Substitutions in a minibinder against an AlwI family restriction endonuclease

The target is a bacterial AlwI family type II restriction endonuclease, or possibly one domain of it.

Target sequence: MKPWSISTTVRNPERLRDFLKILKLLEGKPFNNANQEKYQILLIQHKLYFPTNIPAKYRKYNDTPELEMPYNVAEEIFYHQKYEDPAMRGRQSVNPLNKLGFCVAREREGNIIITELGNRFITGDYDIGYIFFKSLLKLQFPNPWSDDFFIELEGGVN

Starting binder sequence: FMYSWEEVKNMSKMEAVDAFEIELDMFGADKEDLRRILEELRMFLEIFRRQGDEFLAEVVEGFIKVVEKKLSQ

Predicted complex (target, then binder):
């Protein structure tokens, strides 16, 4: 019997769109460790991701929405976390966008590509992107190993 | 969750828990979502414990802690 995944729901598609907009800043660049780290740093800079260990002198950026965070501050916050594999953080943040079909950023030496679907989602083509997005979690993305198991248990993976 | 349980087996517990937390944050899970997910996690915990899968059971315990922390906020 093969287990399957947990049913997560995209509750805030505008937030997800913002994550993709940040990835688009790196479009055309190689998906190497440096750019994987840069993606996560940009997420911190644009206040889309708040790491646990924020130095006290920088907490004002979280408390004051209109105060723009410089890139070098986000970079310092990022490395202050002392991650064992800092690039992995960026890969983990990109992977849902890959699996939803909004980007291609998985090849070792491949460049970051925002797909046509991804670009439609960014521009606010709600008939296609939003409808697909609301429906994707209801239609259950195939777990490569688990589809039959889930049906048998009557558990709702949507 | 965009990672299958088979993919989770190829991660450390810390990596899996971090990926789960990132996804919940990215998708904007609200408290209703979190309560539902918590019930699913309790089901998976029972399944993995019955199967003797200590690793996945410990990962699920980590996921539960993430959800409980977010619910307490």
């Amino acid at each position: 019997m093969k287990p399957w995944s947990i049913s997560t729901t995209v509750r805030n598609p505008e937030r997800l769109r913002d994550f993709l907009k940040i990835l688009k800043l790196l479009e055309g660049k190689p998906f190497n460790n440096a750019n994987q780290e840069k993606y996560q740093i940009l997420l911190i800079q644009h206040k889309l991701y708040f790491p646990t260990n924020i130095p006290a002198k920088y907490r004002k950026y979280n408390d004051t929405p209109e105060l723009e965070m410089p890139y070098n501050v986000a970079e310092e916050i990022f490395y202050h976390q002392k991650y064992e594999d800092p690039a992995m953080r960026g890969r983990q943040s990109v992977n849902p966008l890959n699996k939803l079909g909004f980007c291609v950023a998985r090849e070792r030496e491949g460049n970051i590509i925002i797909t046509e679907l991804g670009n439609r989602f960014i521009t606010g083509d709600y008939d296609i992107g939003y409808i697909f997005f609301k429906s994707l979690l209801k239609l259950q993305f195939p777990n490569p190993w688990s589809d039959d198991f889930f049906i048998e248990l009557e558990g709702g993976v949507n | 969750f965009m990672y299958s349980w088979e993919e989770v087996k190829n991660m450390s517990k810390m990596e899996a828990v971090d990926a789960f937390e990132i996804e919940l944050d990215m998708f904007g899970a609200d408290k209703e979502d979190l309560r539902r997910i918590l019930e699913e996690l309790r089901m998976f915990l029972e399944i993995f414990r019955r199967q003797g899968d200590e690793f996945l059971a410990e990962v699920v315990e980590g996921f539960i802690k993430v959800v409980e922390k977010k619910l307490s906020q």

Every structure and binding outcome here is a computational prediction, and none comes from an assay.

Our first step changes Ile22 to Thr in the binder's second helix, and predicted binding is essentially unchanged. Isoleucine rests against target Gln92, whereas the smaller, more polar threonine only grazes Gln92 and Ser93. Hydrogen bonds from the binder's backbone to target Ser5 also disappear, apparently at little cost. The starting design remains the reference, our name for the best design so far, on which each new step is made.

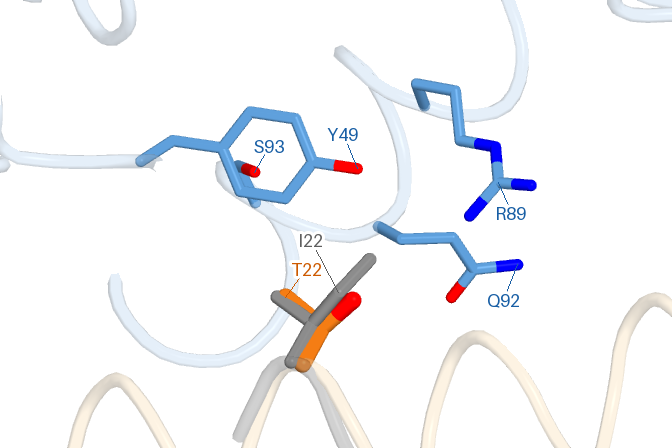
Binder Ile22 to Thr, with the old side chain in gray, the new one in orange, and target Tyr49, Arg89, Gln92 and Ser93 in blue. Here and below, any dashes link polar atoms that lie close in one sampled model; the text follows the consensus of the predictions, so the two can differ.

Next come two substitutions together, Asp25 to Thr in helix 2 and Phe63 to Met in helix 4. Predicted binding is improved. Thr25 gives up the salt bridge to target Arg15 but keeps the backbone hydrogen bond, and Met63 touches target Ile6 as the phenylalanine did. Meanwhile, binder Glu21 gains a hydrogen bond and packing with target Tyr49. That may help, although we cannot credit either substitution alone. Both enter the reference.

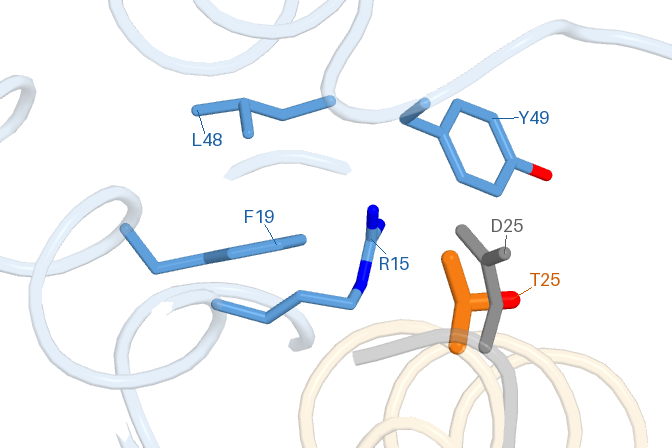
Binder Asp25 to Thr, with target Arg15, Phe19, Leu48 and Tyr49.

In helix 1, Trp5 to Leu gives a better predicted binder. Tryptophan spreads across target Trp4, Ser5 and Ile6, while leucine meets only Trp4. However, binder Phe1 now leans on that same target tryptophan, and the backbone of binder Tyr3 hydrogen bonds to it instead of to Ser5. A smaller hydrophobic side chain may let the binder's first residues settle more comfortably. Leu5 is carried forward.

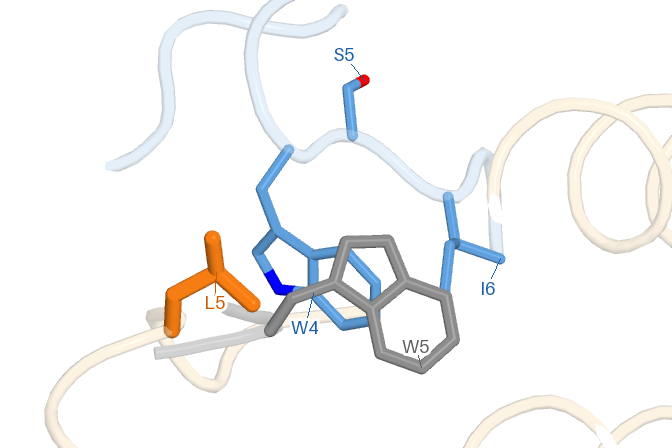
Binder Trp5 to Leu, with target Trp4, Ser5 and Ile6.

In helix 3, Phe48 to Leu gives a far poorer predicted binder. The phenylalanine ring lies against target Trp4, and leucine finds no lasting contact with the target. Both side chains are hydrophobic, so the likely difference is reach and shape: a broad aromatic ring can meet the tryptophan where a shorter, branched chain cannot. The reference keeps Phe48.

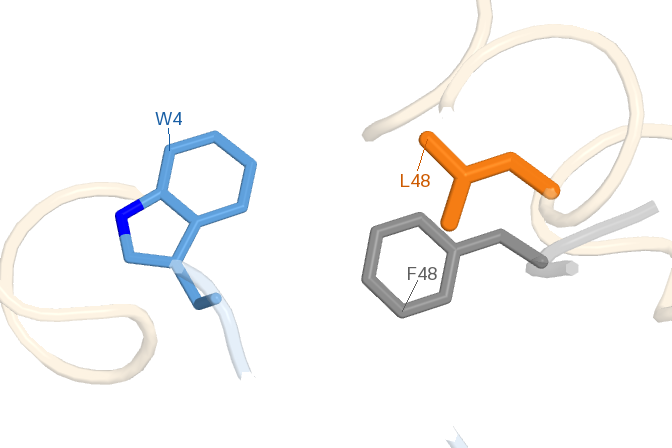
Binder Phe48 to Leu, with target Trp4.

Now Met2 goes to Asn in the binder's opening loop, and computed binding goes down sharply. Methionine nestles against target Pro96, Lys99 and Leu100, which offer a largely hydrocarbon surface. With the short, polar asparagine, only a backbone hydrogen bond to target Asn95 is seen, and binder Glu7 loses its salt bridge to target Lys99. This patch seems to need nonpolar cover, and Met2 stays.

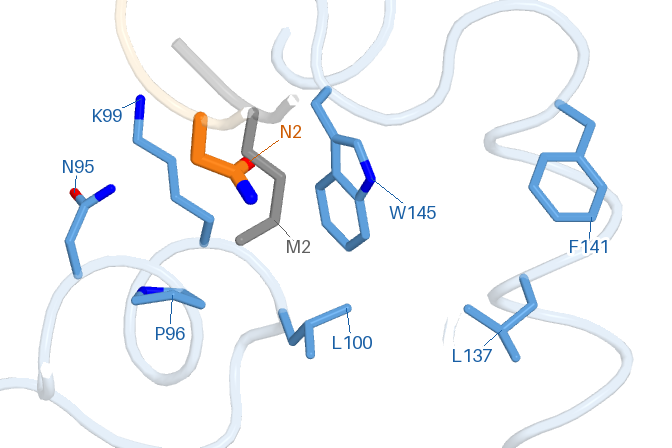
Binder Met2 to Asn, with target residues including Asn95, Pro96, Lys99 and Leu100.

The next step pairs Gln51 to Glu in helix 3 with Met63 to Phe in helix 4. Predicted binding stays about level. Glu51 makes fuller contact with target Met1, and Phe63 reaches target Trp4 and Ile6, where the reference's methionine now meets only Trp4. Added contact, then, need not bring a gain. Position 63 may accept either hydrophobic residue, unless the two substitutions offset each other. Neither is kept.

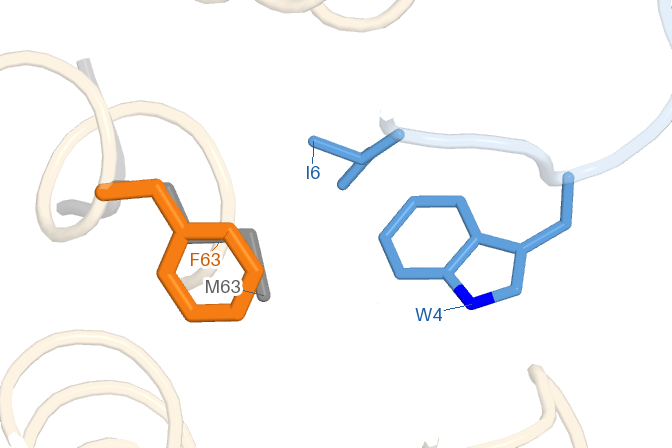
Binder Met63 to Phe, with target Trp4 and Ile6.

With Ala29 to Met, in the loop after helix 2, the design outperforms the reference in silico. Alanine only brushes target Arg11, but methionine extends to target Thr8 and Thr9. Its long, flexible side chain plausibly fills space beside the threonines, whose methyl groups offer nonpolar surface. This appears to outweigh contacts lost nearby, including those of binder Phe27 with target Leu16 and Leu100. Met29 joins the reference.

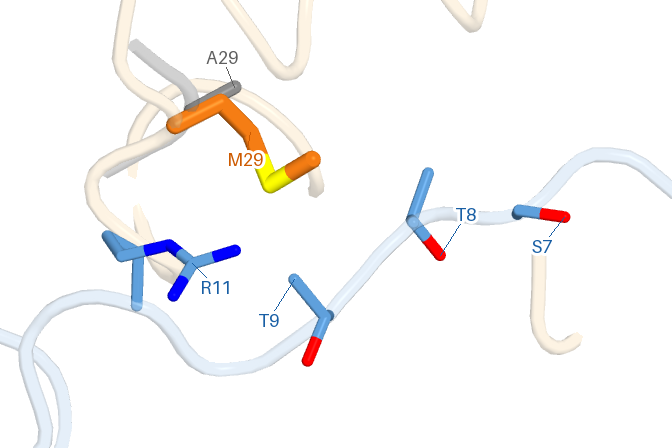
Binder Ala29 to Met, with target Ser7, Thr8, Thr9 and Arg11.

Back in helix 2, Glu21 goes to Asp, and computed binding goes up. Both acids hydrogen bond to target Tyr49 and sit against it, so the local contacts do not explain the gain. Elsewhere, binder Glu15 gains a salt bridge to target Arg89, though it also approaches the like-charged target Asp85, and a hydrogen bond to target Asn95 passes from binder Tyr3 to the backbone of binder Met2. A small adjustment across the interface may be responsible. Asp21 is adopted.

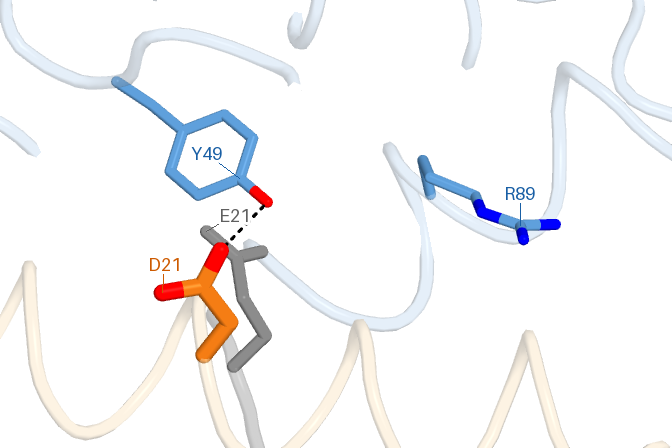
Binder Glu21 to Asp, with target Tyr49 and Arg89.

Val60 to Leu, in helix 4, leaves predicted binding about where it was. Either side chain contacts target Trp4, and no other contacts change. There appears to be room for an extra carbon here but no reward for it, so the reference retains valine.

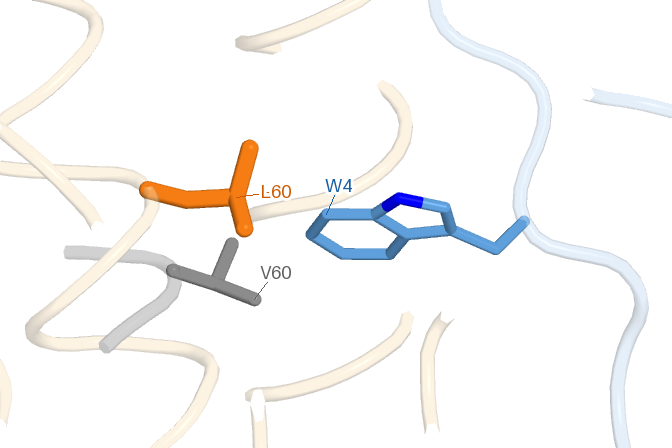
Binder Val60 to Leu, with target Trp4.

We turn to Asp18 to Lys in helix 2, together with Phe44 to Leu in helix 3. Predicted binding is greatly reduced. Asp18 forms a salt bridge with target Arg89, and Phe44 covers the target stretch from Pro3 to Ile6. Neither replacement holds a stable contact, and the binder shifts on the target. A positive charge facing an arginine and the loss of a broad ring are both plausible causes, which this step cannot separate. Both substitutions are dropped.

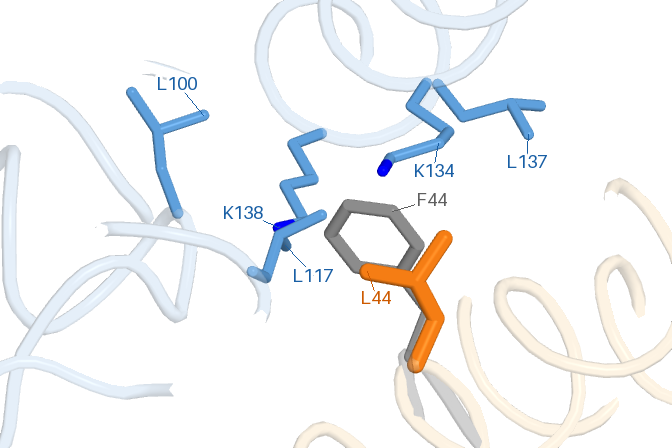
Binder Phe44 to Leu, with the reference overlaid on the variant's pose and target Leu100, Leu117, Lys134, Leu137 and Lys138 drawn.

With Ala16 to Asp, in helix 2, the variant underperforms in silico by a wide margin. Alanine makes only glancing contact with target Gln92, and the variant cannot be placed reliably on the target, so we have no new contacts to read. Perhaps a charged group fits badly in this space, or aspartate, a poorer helix former, unsettles the helix. Ala16 remains.

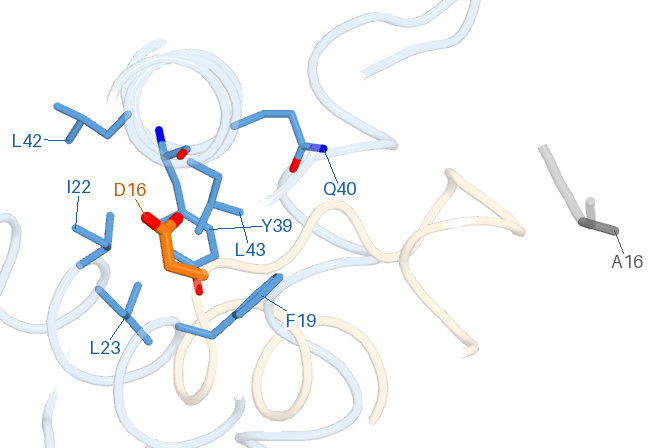
Binder Ala16 to Asp, overlaid on the reference pose, with target residues including Phe19, Tyr39 and Gln40.

At the binder's amino terminus, Phe1 to His reduces predicted binding. Histidine preserves the packing with target Trp4 and Ile6 and the backbone hydrogen bonds to target Ile6 and Thr8, and even adds a hydrogen bond to Trp4. Its more polar ring may suit these hydrophobic neighbors less well. Changes farther away could also matter, including loss of the salt bridge between binder Glu15 and target Arg89. We continue with Phe1.

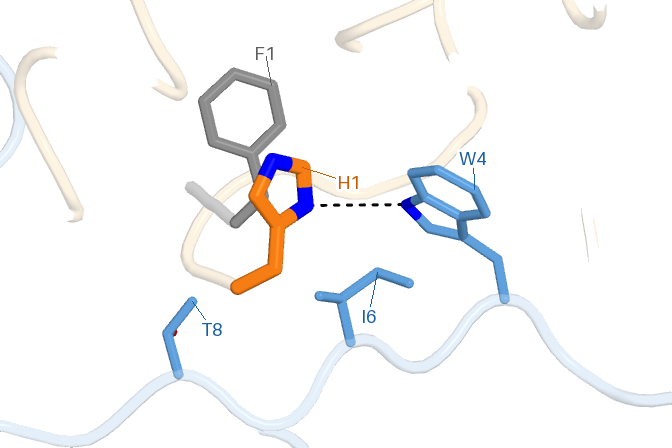
Binder Phe1 to His, with target Trp4, Ile6 and Thr8.

Leu24 to Val in helix 2 arrives with Gln51 to Leu in helix 3, and computed binding holds roughly steady. Position 24 skims target Thr8 with either side chain, while Leu51 loses the faint contact that glutamine makes with target Met1. Both positions seem peripheral in this design, which fits the earlier level result involving Glu51. The reference stays as it is.

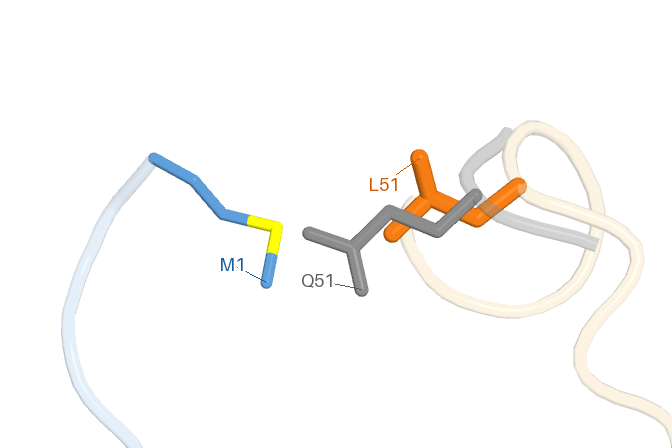
Binder Gln51 to Leu, with target Met1.

Now take Phe20 to Tyr in helix 2, with Asp30 to Thr in the following loop. This is a much poorer predicted binder. In the reference, Phe20 lightly touches target Ile6 and Thr8, and Asp30 forms a salt bridge with target Arg11. The variant has no trustworthy placement, so we can only suggest causes: an added hydroxyl in a tight, nonpolar space, the loss of the acid, or both. Neither substitution is retained.

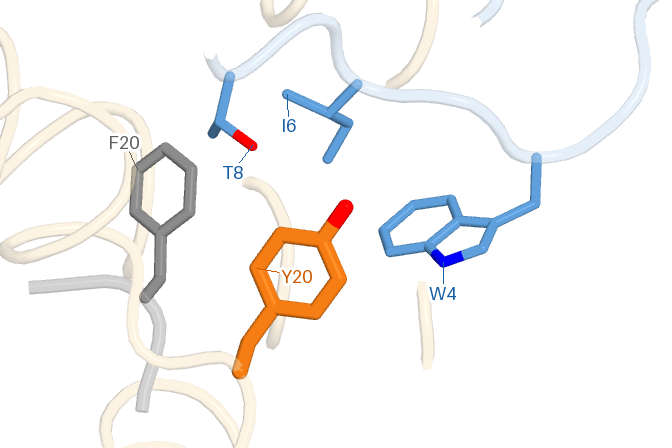
Binder Phe20 to Tyr, overlaid on the reference pose, with target Trp4, Ile6 and Thr8.

When Asp30 goes to Ser on its own, predicted binding is effectively unchanged. Serine loses the salt bridge and scarcely reaches target Arg11, so that pairing looks dispensable, perhaps because binder Asp33 also engages the arginine. This casts suspicion on Tyr20 in the previous step, although branched threonine could affect a loop differently from serine. The reference keeps Asp30.

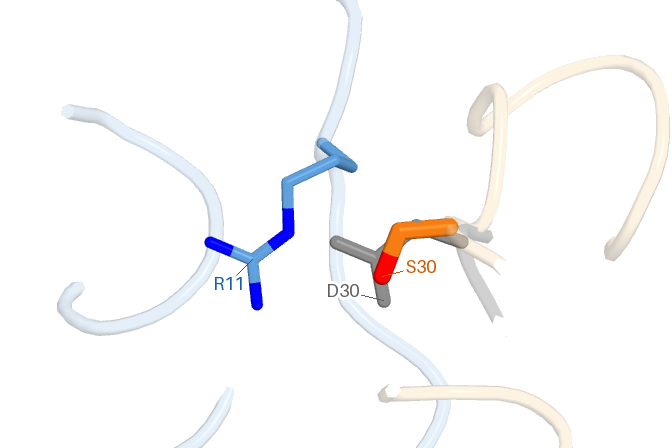
Binder Asp30 to Ser, with target Arg11.

Two neighbors in helix 3 change together, Glu40 to Pro and Leu41 to Val. Computed binding goes down steeply. Glu40 hydrogen bonds to both the backbone and the side chain of target Ser7, whereas proline makes no persistent contact. Val41 still meets target Ile6, as leucine does. Proline is the likelier cause, since it also lacks the amide hydrogen that a helix relies on, but it is not tested alone. The pair is set aside.

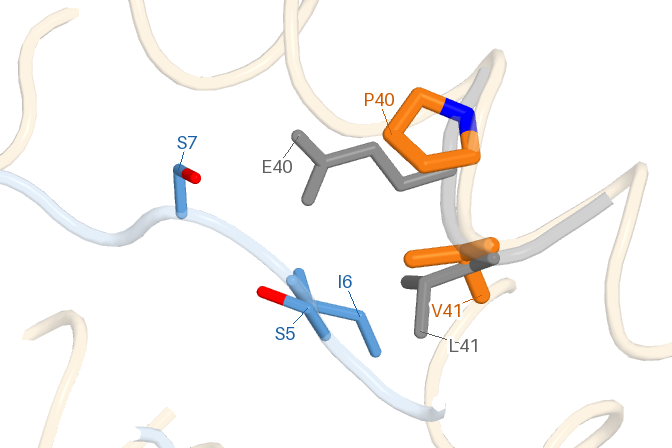
Binder Glu40 to Pro and Leu41 to Val, with target Ser5, Ile6 and Ser7.

Combining Ser4 to Phe in the binder's opening loop with Glu40 to Tyr in helix 3 gives a variant that greatly underperforms in silico. In the reference, binder Ser4 has only marginal contact with target Trp4, while Glu40 holds target Ser7. No dependable arrangement of the complex emerges for the variant. Either new ring could crowd the interface, though losing the glutamate's hydrogen bonds would fit both this result and the one with proline. Neither substitution is taken up.

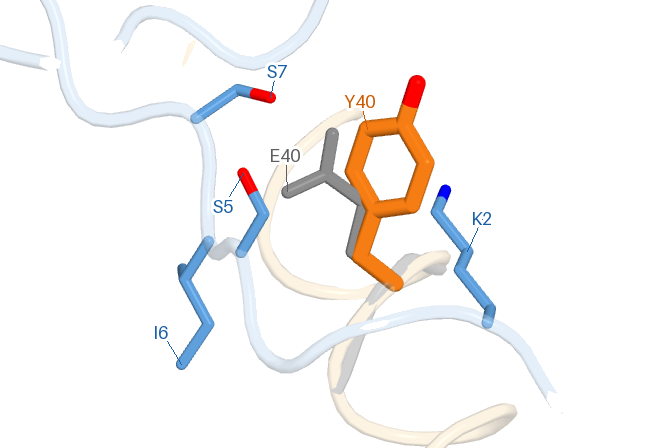
Binder Glu40 to Tyr, overlaid on the reference pose, with target Lys2, Ser5, Ile6 and Ser7.

The best design overall therefore carries Trp5 to Leu, Glu21 to Asp, Asp25 to Thr, Ala29 to Met and Phe63 to Met. It is a far better predicted binder than the starting design, and its interface is modelled with confidence.

Final binder sequence: FMYSLEEVKNMSKMEAVDAFDIELTMFGMDKEDLRRILEELRMFLEIFRRQGDEFLAEVVEGMIKVVEKKLSQ

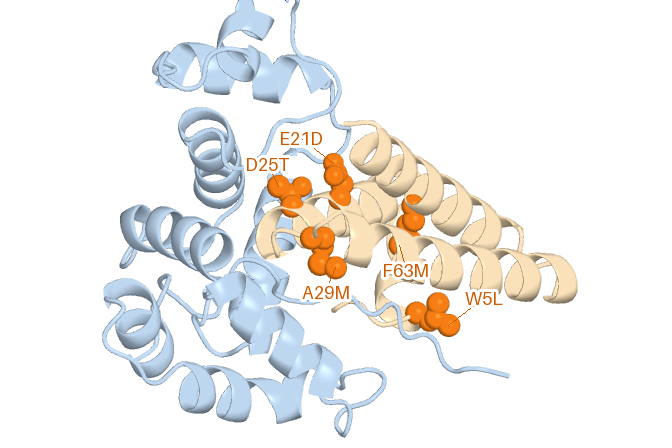
The whole final complex, with the target in pale blue, the binder in pale orange, and side chains that differ from the start as orange spheres.

So what does this target want from a binder? The predictions favor hydrophobic cover around target Trp4 and Ile6, with phenylalanine at binder positions 1 and 48, probably also at 44, and leucine rather than tryptophan at 5. They favor long, nonpolar side chains at binder position 2, against target Pro96, Lys99 and Leu100, and at 29, against target Thr8 and Thr9. Methionine serves at both. Binder Met26 and Phe27 also make broad contact around target Leu16 and Pro96, though no step tests them.

Among polar contacts, the predictions favor aspartate over glutamate at binder position 21, facing target Tyr49. They also support keeping binder Asp18 opposite target Arg89 and binder Glu40 opposite target Ser7, although that evidence comes from paired substitutions, as does the case for Thr25 and Met63. Binder positions 22, 24, 30, 51 and 60 appear to tolerate the replacements tried.

What the predictions suggest avoiding is a polar residue at binder position 1 or 2, a smaller side chain in place of the ring at 48, and aspartate at 16. Less certainly, they count against tyrosine at 20, proline within helix 3, and bulky rings at 4 or 40.